A review of antibody Fv designs against a Eubacteriales response regulator

A lysine on a helix of the target, a response regulator from Eubacteriales, was the most distinctive residue of the site. The starting antibody Fv reached it from both chains, with a salt bridge and hydrogen bonds. All structures and outcomes described here were predicted by a model, and none was measured.

Target sequence: MNILVIDNDPAELERLTACLQEKGADVKVTAFTDPLLAVKYGYNNPVDVVYAKTDMRGLGGEDVARLLRNIHPDIRIELQDT

Starting design: VH: EVQLVESGGGLVQPGRSLRLSCAASGFTISDYAMHWARQVPGKGLEWVSGINAEIGHTEYADSVKGRFAMSRDNAKNSLYLEMNSLRTEDTALYYCAKEIGSIDSKEYGGMDVWGQGTTVTVSS VL: DIQMTQSPSSLSASVGDRVTITCRASQSVYSALSWYQQKPGKAPKLLINSASTLQSGVPPWFSGSGSGTDFTLTISSLQPEDFATYYCQQDLAFPYTFGQGTKVEIK

A model of the two together, with the target as the first chain:
Amino acid sequence: MNILVIDNDPAELERLTACLQEKGADVKVTAFTDPLLAVKYGYNNPVDVVYAKTDMRGLGGEDVARLLRNIHPDIRIELQDT
Amino acid sequence: EVQLVESGGGLVQPGRSLRLSCAASGFTISDYAMHWARQVPGKGLEWVSGINAEIGHTEYADSVKGRFAMSRDNAKNSLYLEMNSLRTEDTALYYCAKEIGSIDSKEYGGMDVWGQGTTVTVSS
Amino acid sequence: DIQMTQSPSSLSASVGDRVTITCRASQSVYSALSWYQQKPGKAPKLLINSASTLQSGVPPWFSGSGSGTDFTLTISSLQPEDFATYYCQQDLAFPYTFGQGTKVEIK
């Protein structure tokens, strides 16, 4: 399972990443503080689930979801509140 | 040395087909998003199609959708553009291009390597 | 589809002049904007990606700015070798789209 995690706050990003990696041995977590880089990564790599903060500087979680669904129509999106 | 070389251009009649090739060297094409663009002499650039890296999803400009098919052959490190039902407005110089960014890159976006192009002329 | 509109279509300037070229997107592309230079008979050359990141080997008198819908390429001191056509391109999402180009002529 390929998980993408996006949060402008490096500390929150690290916490969520560690939490998600404990879910199982077959989980690969890739994390970004920059949502635009995360979208470009998702355009070029497998992504099954996205955990994205709803409100981020520049490009918010709803925008990330919309953009990634163009490439990953079955992607699961988990928007995170502050 | 990173290089792209297009081939397969020529003179064809409207309604006919043509296959363009792009041979890549110095990098593995499946690691990057790859694109076709075209340019009518004396006119601007037009994006034609793209294929994303590992996933291999293709998209097309509306002007060519349904007529062109982009693919890659990882064993030959080559990119292809199958052009069907050609029209006179498809007459152009066709480039292939590599987009910046691999899985480990912190930089994404922009086409940093281009070939010299191959000319397609669609005329009666 | 995201439309990219460049302004002006062409301009003439003297060596040493400051030149600005603008690019406007029909909807926000955030910072997913690239600038290319093309000289006659040559393939395009990437100057700037991510709106403002100057590519290696590009002269320091080039700069890019902007985000969202409005972007600017600046040539702070025009050189004779900067005679070319310049294109912006959004690379946020497929289909990618180019602006129509801006031809910069010396003198």

Numbering ran sequentially along each chain, without an antibody scheme. The lysine, target K40, met heavy-chain E99 and Y108, light-chain Y96 and the backbone of light-chain D91. CDR-H2 lay against target Y43, N44 and N45. Each replacement was made on the best design so far, called the working design, and judged against it.

Design 1. Heavy-chain K106E, in CDR-H3, was predicted to improve binding. The lysine had only grazed target L37, whereas the glutamate rested against target F32. Heavy-chain D104 gained a salt bridge to target K28 and heavy-chain Y108 a hydrogen bond to target D34, although CDR-H2 lost some contacts. The benefit may have come from a resettling of CDR-H3. This became the working design.

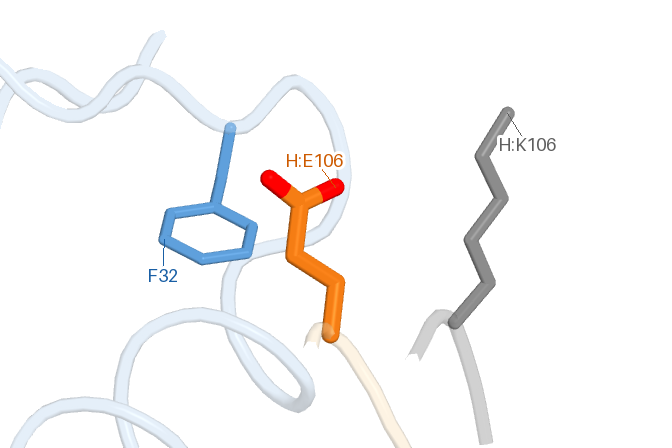
Heavy-chain K106E beside target F32, with the old side chain gray, the new one orange and the target blue. These views use one predicted model apiece and draw its polar contacts as dashes; a bond that most other predictions lack is treated as absent in the text.

Design 2. With light-chain L92T, in CDR-L3, the modelled interaction got much weaker. The threonine made a backbone hydrogen bond to target Y43 but gave up the leucine's packing against target L67. It was probably too short and polar for that hydrophobic surface.

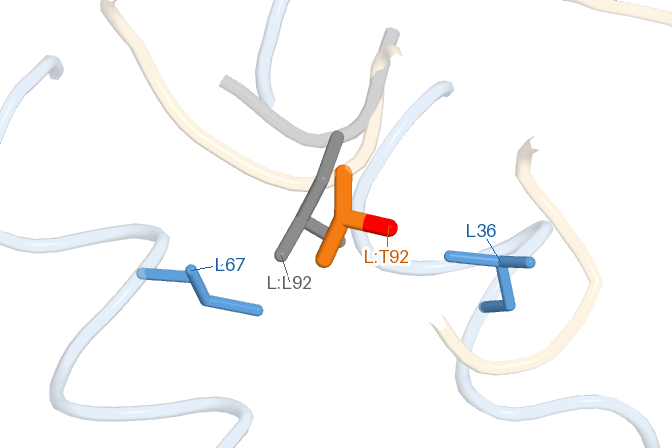
Light-chain L92T with target L36 and L67.

Design 3. Heavy-chain S105L and E106L together were expected to reduce affinity. L105 settled against target F32 and Y41, while residue 106 left F32 and merely brushed target L37. The recently gained bonds to target K28 and D34 disappeared. Neither replacement could be blamed alone.

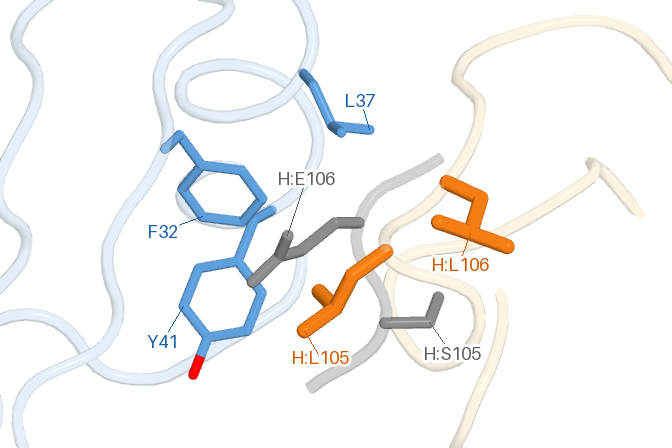
Heavy-chain S105L and E106L near target F32, L37 and Y41, with the old binder laid onto the new pose.

Design 4. Light-chain L92F was inferior by the score. The ring kept target L67 and also reached L36 and L59, but light-chain Y30 lost its hydrogen bond to target D63, and CDR-H3 lost contacts with target K28 and F32. The extra bulk may have displaced the surrounding loops, making leucine a better fit than either threonine or phenylalanine.

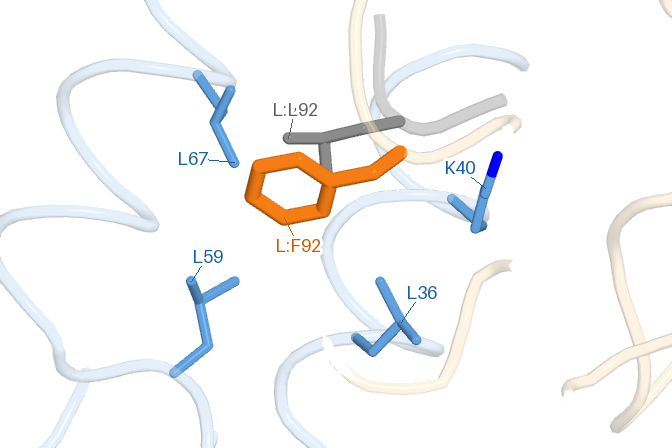
Light-chain L92F among target L36, K40, L59 and L67.

Design 5. Heavy-chain E106V made the Fv more likely to bind, by the model. Valine retained target F32 and added packing against K40 and Y41. Light-chain D91 gained a salt bridge to target K40, while the bridge to target K28 was lost. A compact hydrophobic side chain seemed to suit this aromatic patch better than a charged one. V106 was carried forward.

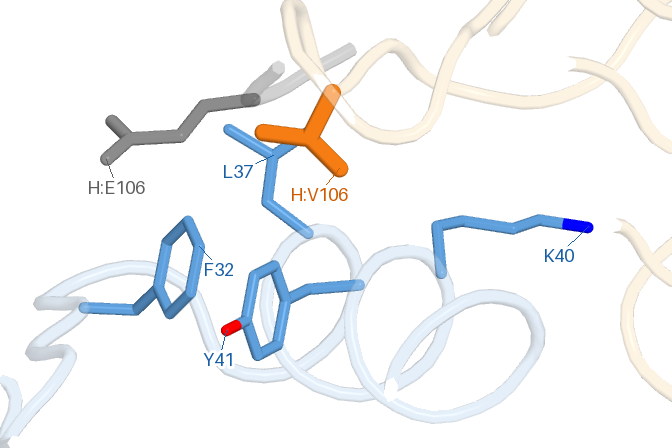
Heavy-chain E106V with target F32, L37, K40 and Y41.

Design 6. Heavy-chain I103P, in CDR-H3, was predicted to impair binding. Isoleucine had lain against target N44 and N45, but proline only skimmed Y41 and N45. Heavy-chain V106 also slipped off target K40, suggesting that proline's constrained backbone altered the loop.

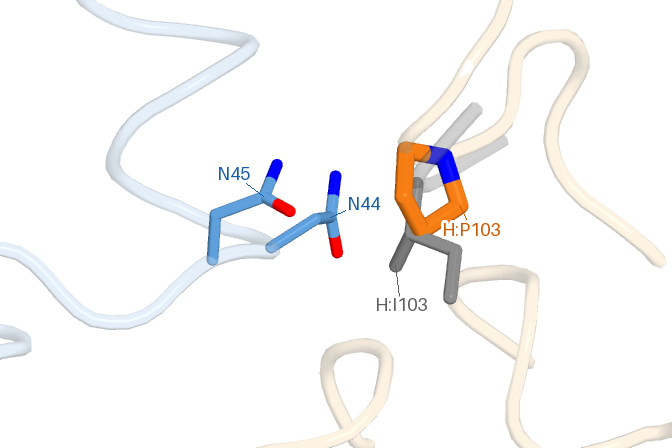
Heavy-chain I103P beside target N44 and N45.

Design 7. Heavy-chain A33P, in CDR-H1, was far inferior by the score. Proline turned a glancing contact with target N44 into real packing, yet heavy-chain I103 lost N44 and heavy-chain V106 lost target F32 and K40. The local gain apparently came at the expense of CDR-H3.

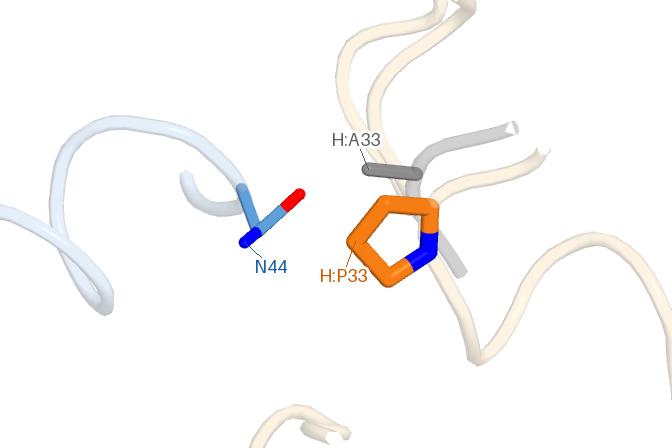
Heavy-chain A33P next to target N44.

Design 8. Combining heavy-chain I103Y with light-chain A93I weakened the modelled interaction. The tyrosine lay against target Y41 instead of N44 and N45, and the CDR-L3 isoleucine, like the alanine before it, hardly met the target. The salt bridge from light-chain D91 to target K40 also went. The cost could not be divided between the replacements.

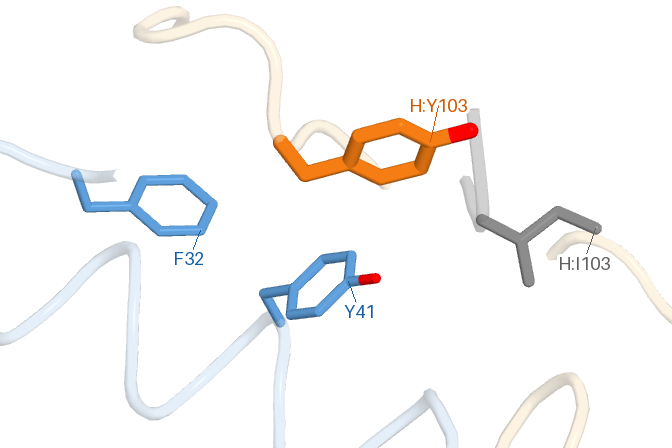
Heavy-chain I103Y near target F32 and Y41, with the old binder overlaid on the new pose.

Design 9. Heavy-chain I55F, in CDR-H2, left predicted binding about unchanged. Isoleucine had packed against target N45, and phenylalanine added P46, I71 and H72, while heavy-chain N52 lost its packing with target Y43. The contacts did not explain why the wider footprint brought no benefit. The working design kept I55.

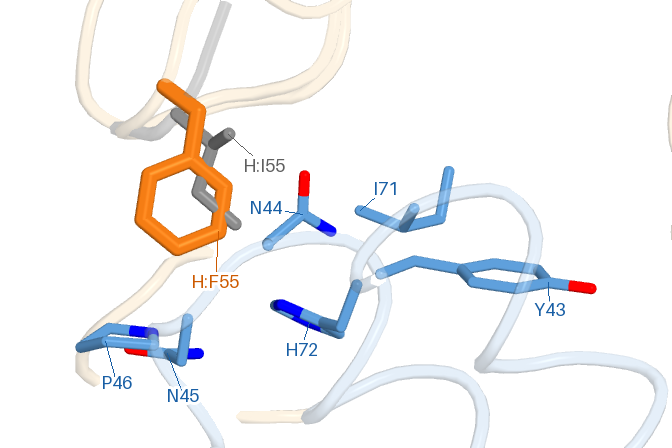
Heavy-chain I55F with target N45, P46, I71 and H72.

Design 10. Heavy-chain E107W, in CDR-H3, was expected to reduce affinity sharply. Glutamate had made only marginal contact with target L37 and K40, and tryptophan just grazed L37. The losses lay elsewhere: heavy-chain I103 left target N44, and heavy-chain V106 left target F32 and K40.

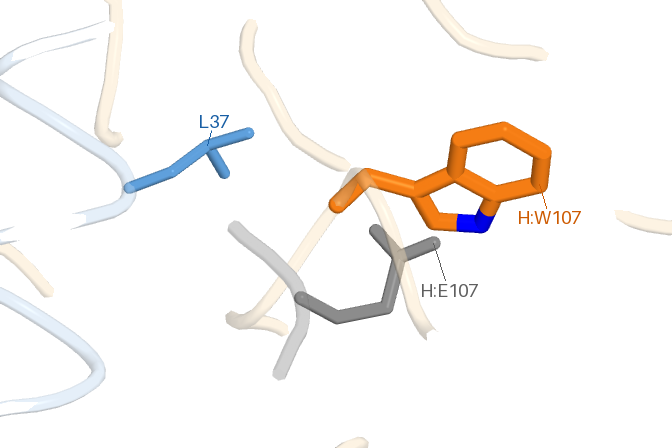
Heavy-chain E107W beside target L37.

Design 11. Reversing the charge with heavy-chain E107R made binding much less likely, by the model. Arginine also scarcely reached target L37, and heavy-chain V106 lost target K40 and Y41. The glutamate may have supported the loop's shape or placed a negative charge usefully near target K40.

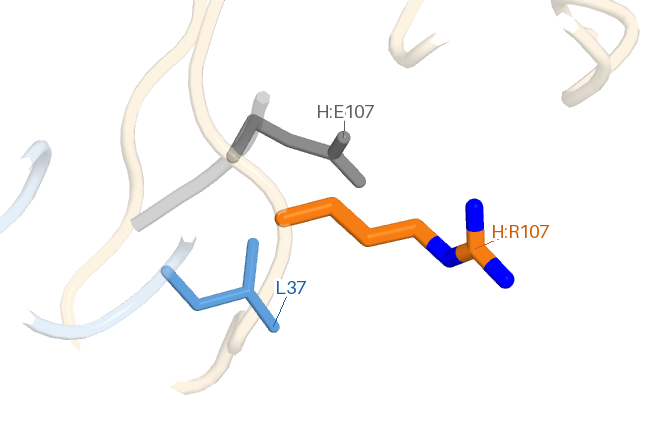
Heavy-chain E107R beside target L37.

Design 12. Heavy-chain A33G with V106L was predicted to impair binding greatly. Glycine, like alanine, was barely in contact with target N44. Leucine held target F32 but not K40 or Y41, so it may have fitted the patch less well than valine, though its effect was not isolated.

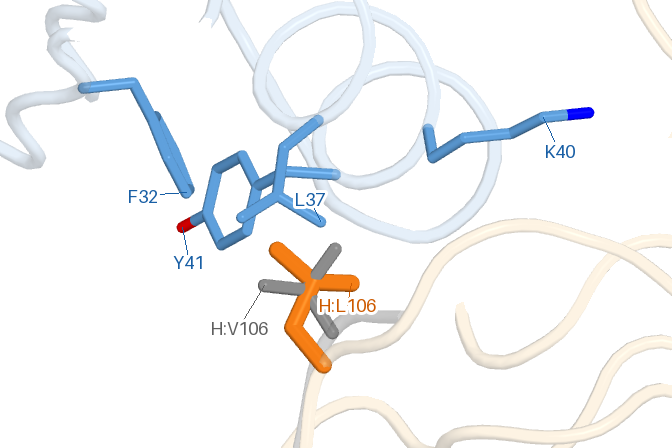
Heavy-chain V106L with target F32, L37, K40 and Y41.

Design 13. The modelled interaction became far weaker with heavy-chain V106S. Serine surrendered the packing against target F32, K40 and Y41 and only brushed L37. Light-chain D91 lost its salt bridge too. A small polar side chain presumably could not cover the aromatic surface as valine had.

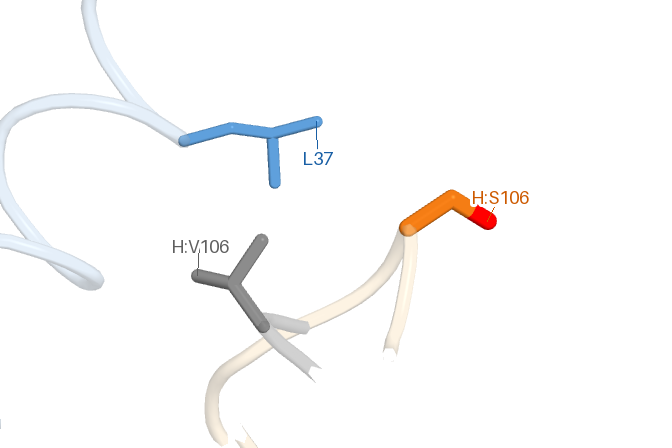
Heavy-chain V106S near target L37, with the old binder superimposed on the new pose.

Design 14. Heavy-chain I55L and Y108F gave a design that was markedly inferior by the score. Leucine preserved the contact with target N45. Phenylalanine, in CDR-H3, stayed against target L36 and L37 but lost both the hydrogen bond and the packing with D34. The missing hydroxyl was a plausible cause, which the paired replacement left unproven.

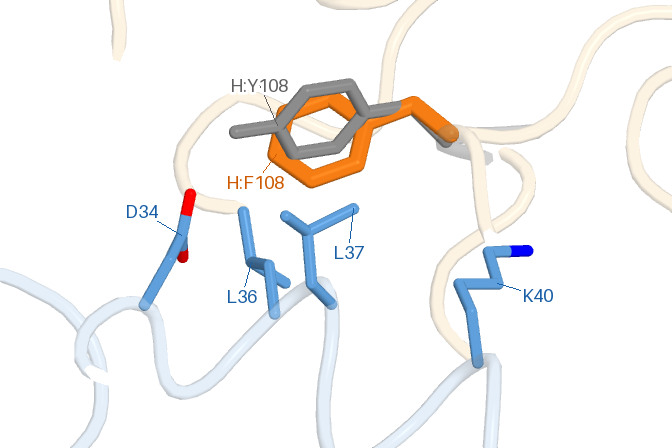
Heavy-chain Y108F with target D34, L36, L37 and K40.

Design 15. For heavy-chain Y108E, a large reduction in affinity was expected. Glutamate kept only target L37, losing D34 and L36. It removed a ring from a hydrophobic surface and probably brought negative charge close to the target's aspartate, whereas tyrosine had suited both features.

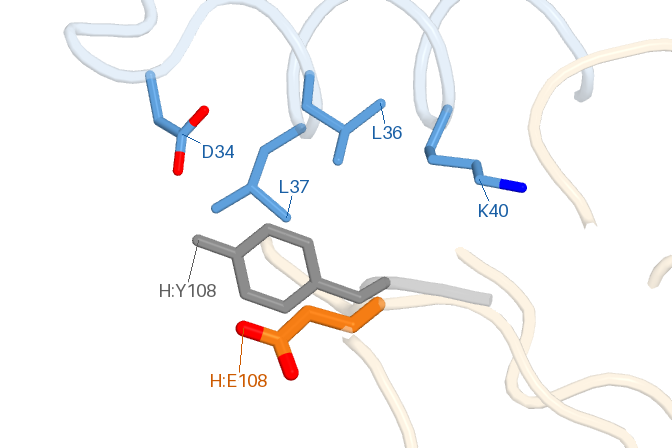
Heavy-chain Y108E with target D34, L36, L37 and K40.

Design 16. Heavy-chain E107D plus light-chain A32G left the Fv far less likely to bind, by the model. Aspartate kept the charge but had no lasting target contact, and glycine in CDR-L1 lost most of alanine's contact with target L36. Either shortening, or both, could have been responsible.

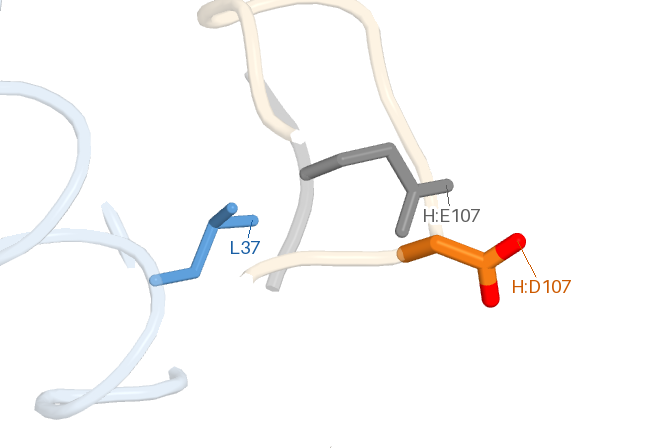
Heavy-chain E107D near target L37.

Design 17. Heavy-chain N52S and E54N, both in CDR-H2, were expected to enhance affinity. Serine kept the hydrogen bond to the backbone of target Y43 and shifted its packing from Y43 to N44. N54 hydrogen-bonded to target N45, where glutamate had only skimmed N44. Heavy-chain I55 gained a backbone-to-backbone bond with target N44 and packing against N44 and P46. The smaller side chains may jointly have let the loop sit closer, outweighing some lost CDR-H3 packing. Both entered the working design.

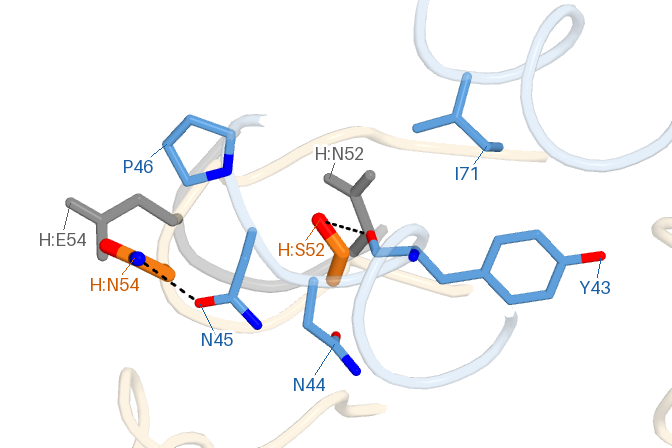
Heavy-chain N52S and E54N with target Y43, N44, N45 and P46.

Design 18. Heavy-chain E99A, in CDR-H3, was predicted to impair binding severely. The salt bridge to target K40 vanished, and alanine made no stable contact in its place. Heavy-chain V106 also lost target F32, L37 and Y41, suggesting that the charge pair had helped anchor the loop.

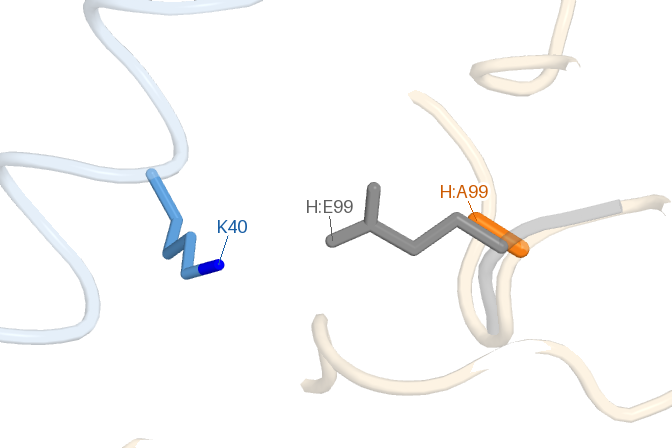
Heavy-chain E99A beside target K40.

Design 17 was the best overall, far superior to the start by the score and with a confidently predicted interface. It carried heavy-chain N52S, E54N and K106V, with the light chain unchanged.

Final design: VH: EVQLVESGGGLVQPGRSLRLSCAASGFTISDYAMHWARQVPGKGLEWVSGISANIGHTEYADSVKGRFAMSRDNAKNSLYLEMNSLRTEDTALYYCAKEIGSIDSVEYGGMDVWGQGTTVTVSS VL: DIQMTQSPSSLSASVGDRVTITCRASQSVYSALSWYQQKPGKAPKLLINSASTLQSGVPPWFSGSGSGTDFTLTISSLQPEDFATYYCQQDLAFPYTFGQGTKVEIK

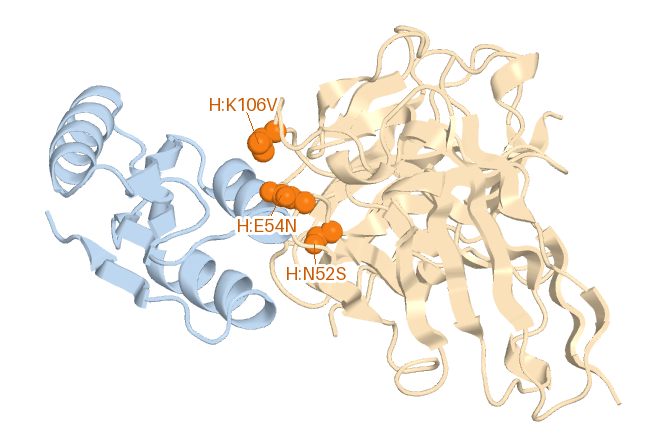
The whole final complex, with the target pale blue, the binder pale orange and side chains that differ from the start as orange spheres.

The predictions favored a binder that met target K40 with an acidic side chain at heavy-chain 99, supported by light-chain D91 and Y96. Beside it, they preferred a compact hydrophobic valine at heavy-chain 106 for target F32, L37 and Y41, and tyrosine at heavy-chain 108 to bond with target D34 while covering L36 and L37. Leucine at light-chain 92 suited target L67. Small polar residues at heavy-chain 52 and 54, tested only as a pair, suited the hydrogen-bonding groups of target Y43 to N45. Glutamate was best kept at heavy-chain 107 despite its slight contact.

The predictions disfavored removing the charge at heavy-chain 99, serine at 106, glutamate at 108, tryptophan or arginine at 107, and proline at 33 or 103. Larger rings at light-chain 92 or heavy-chain 55 touched more of the target without improving predicted binding, so added bulk was best avoided wherever it disturbed existing contacts.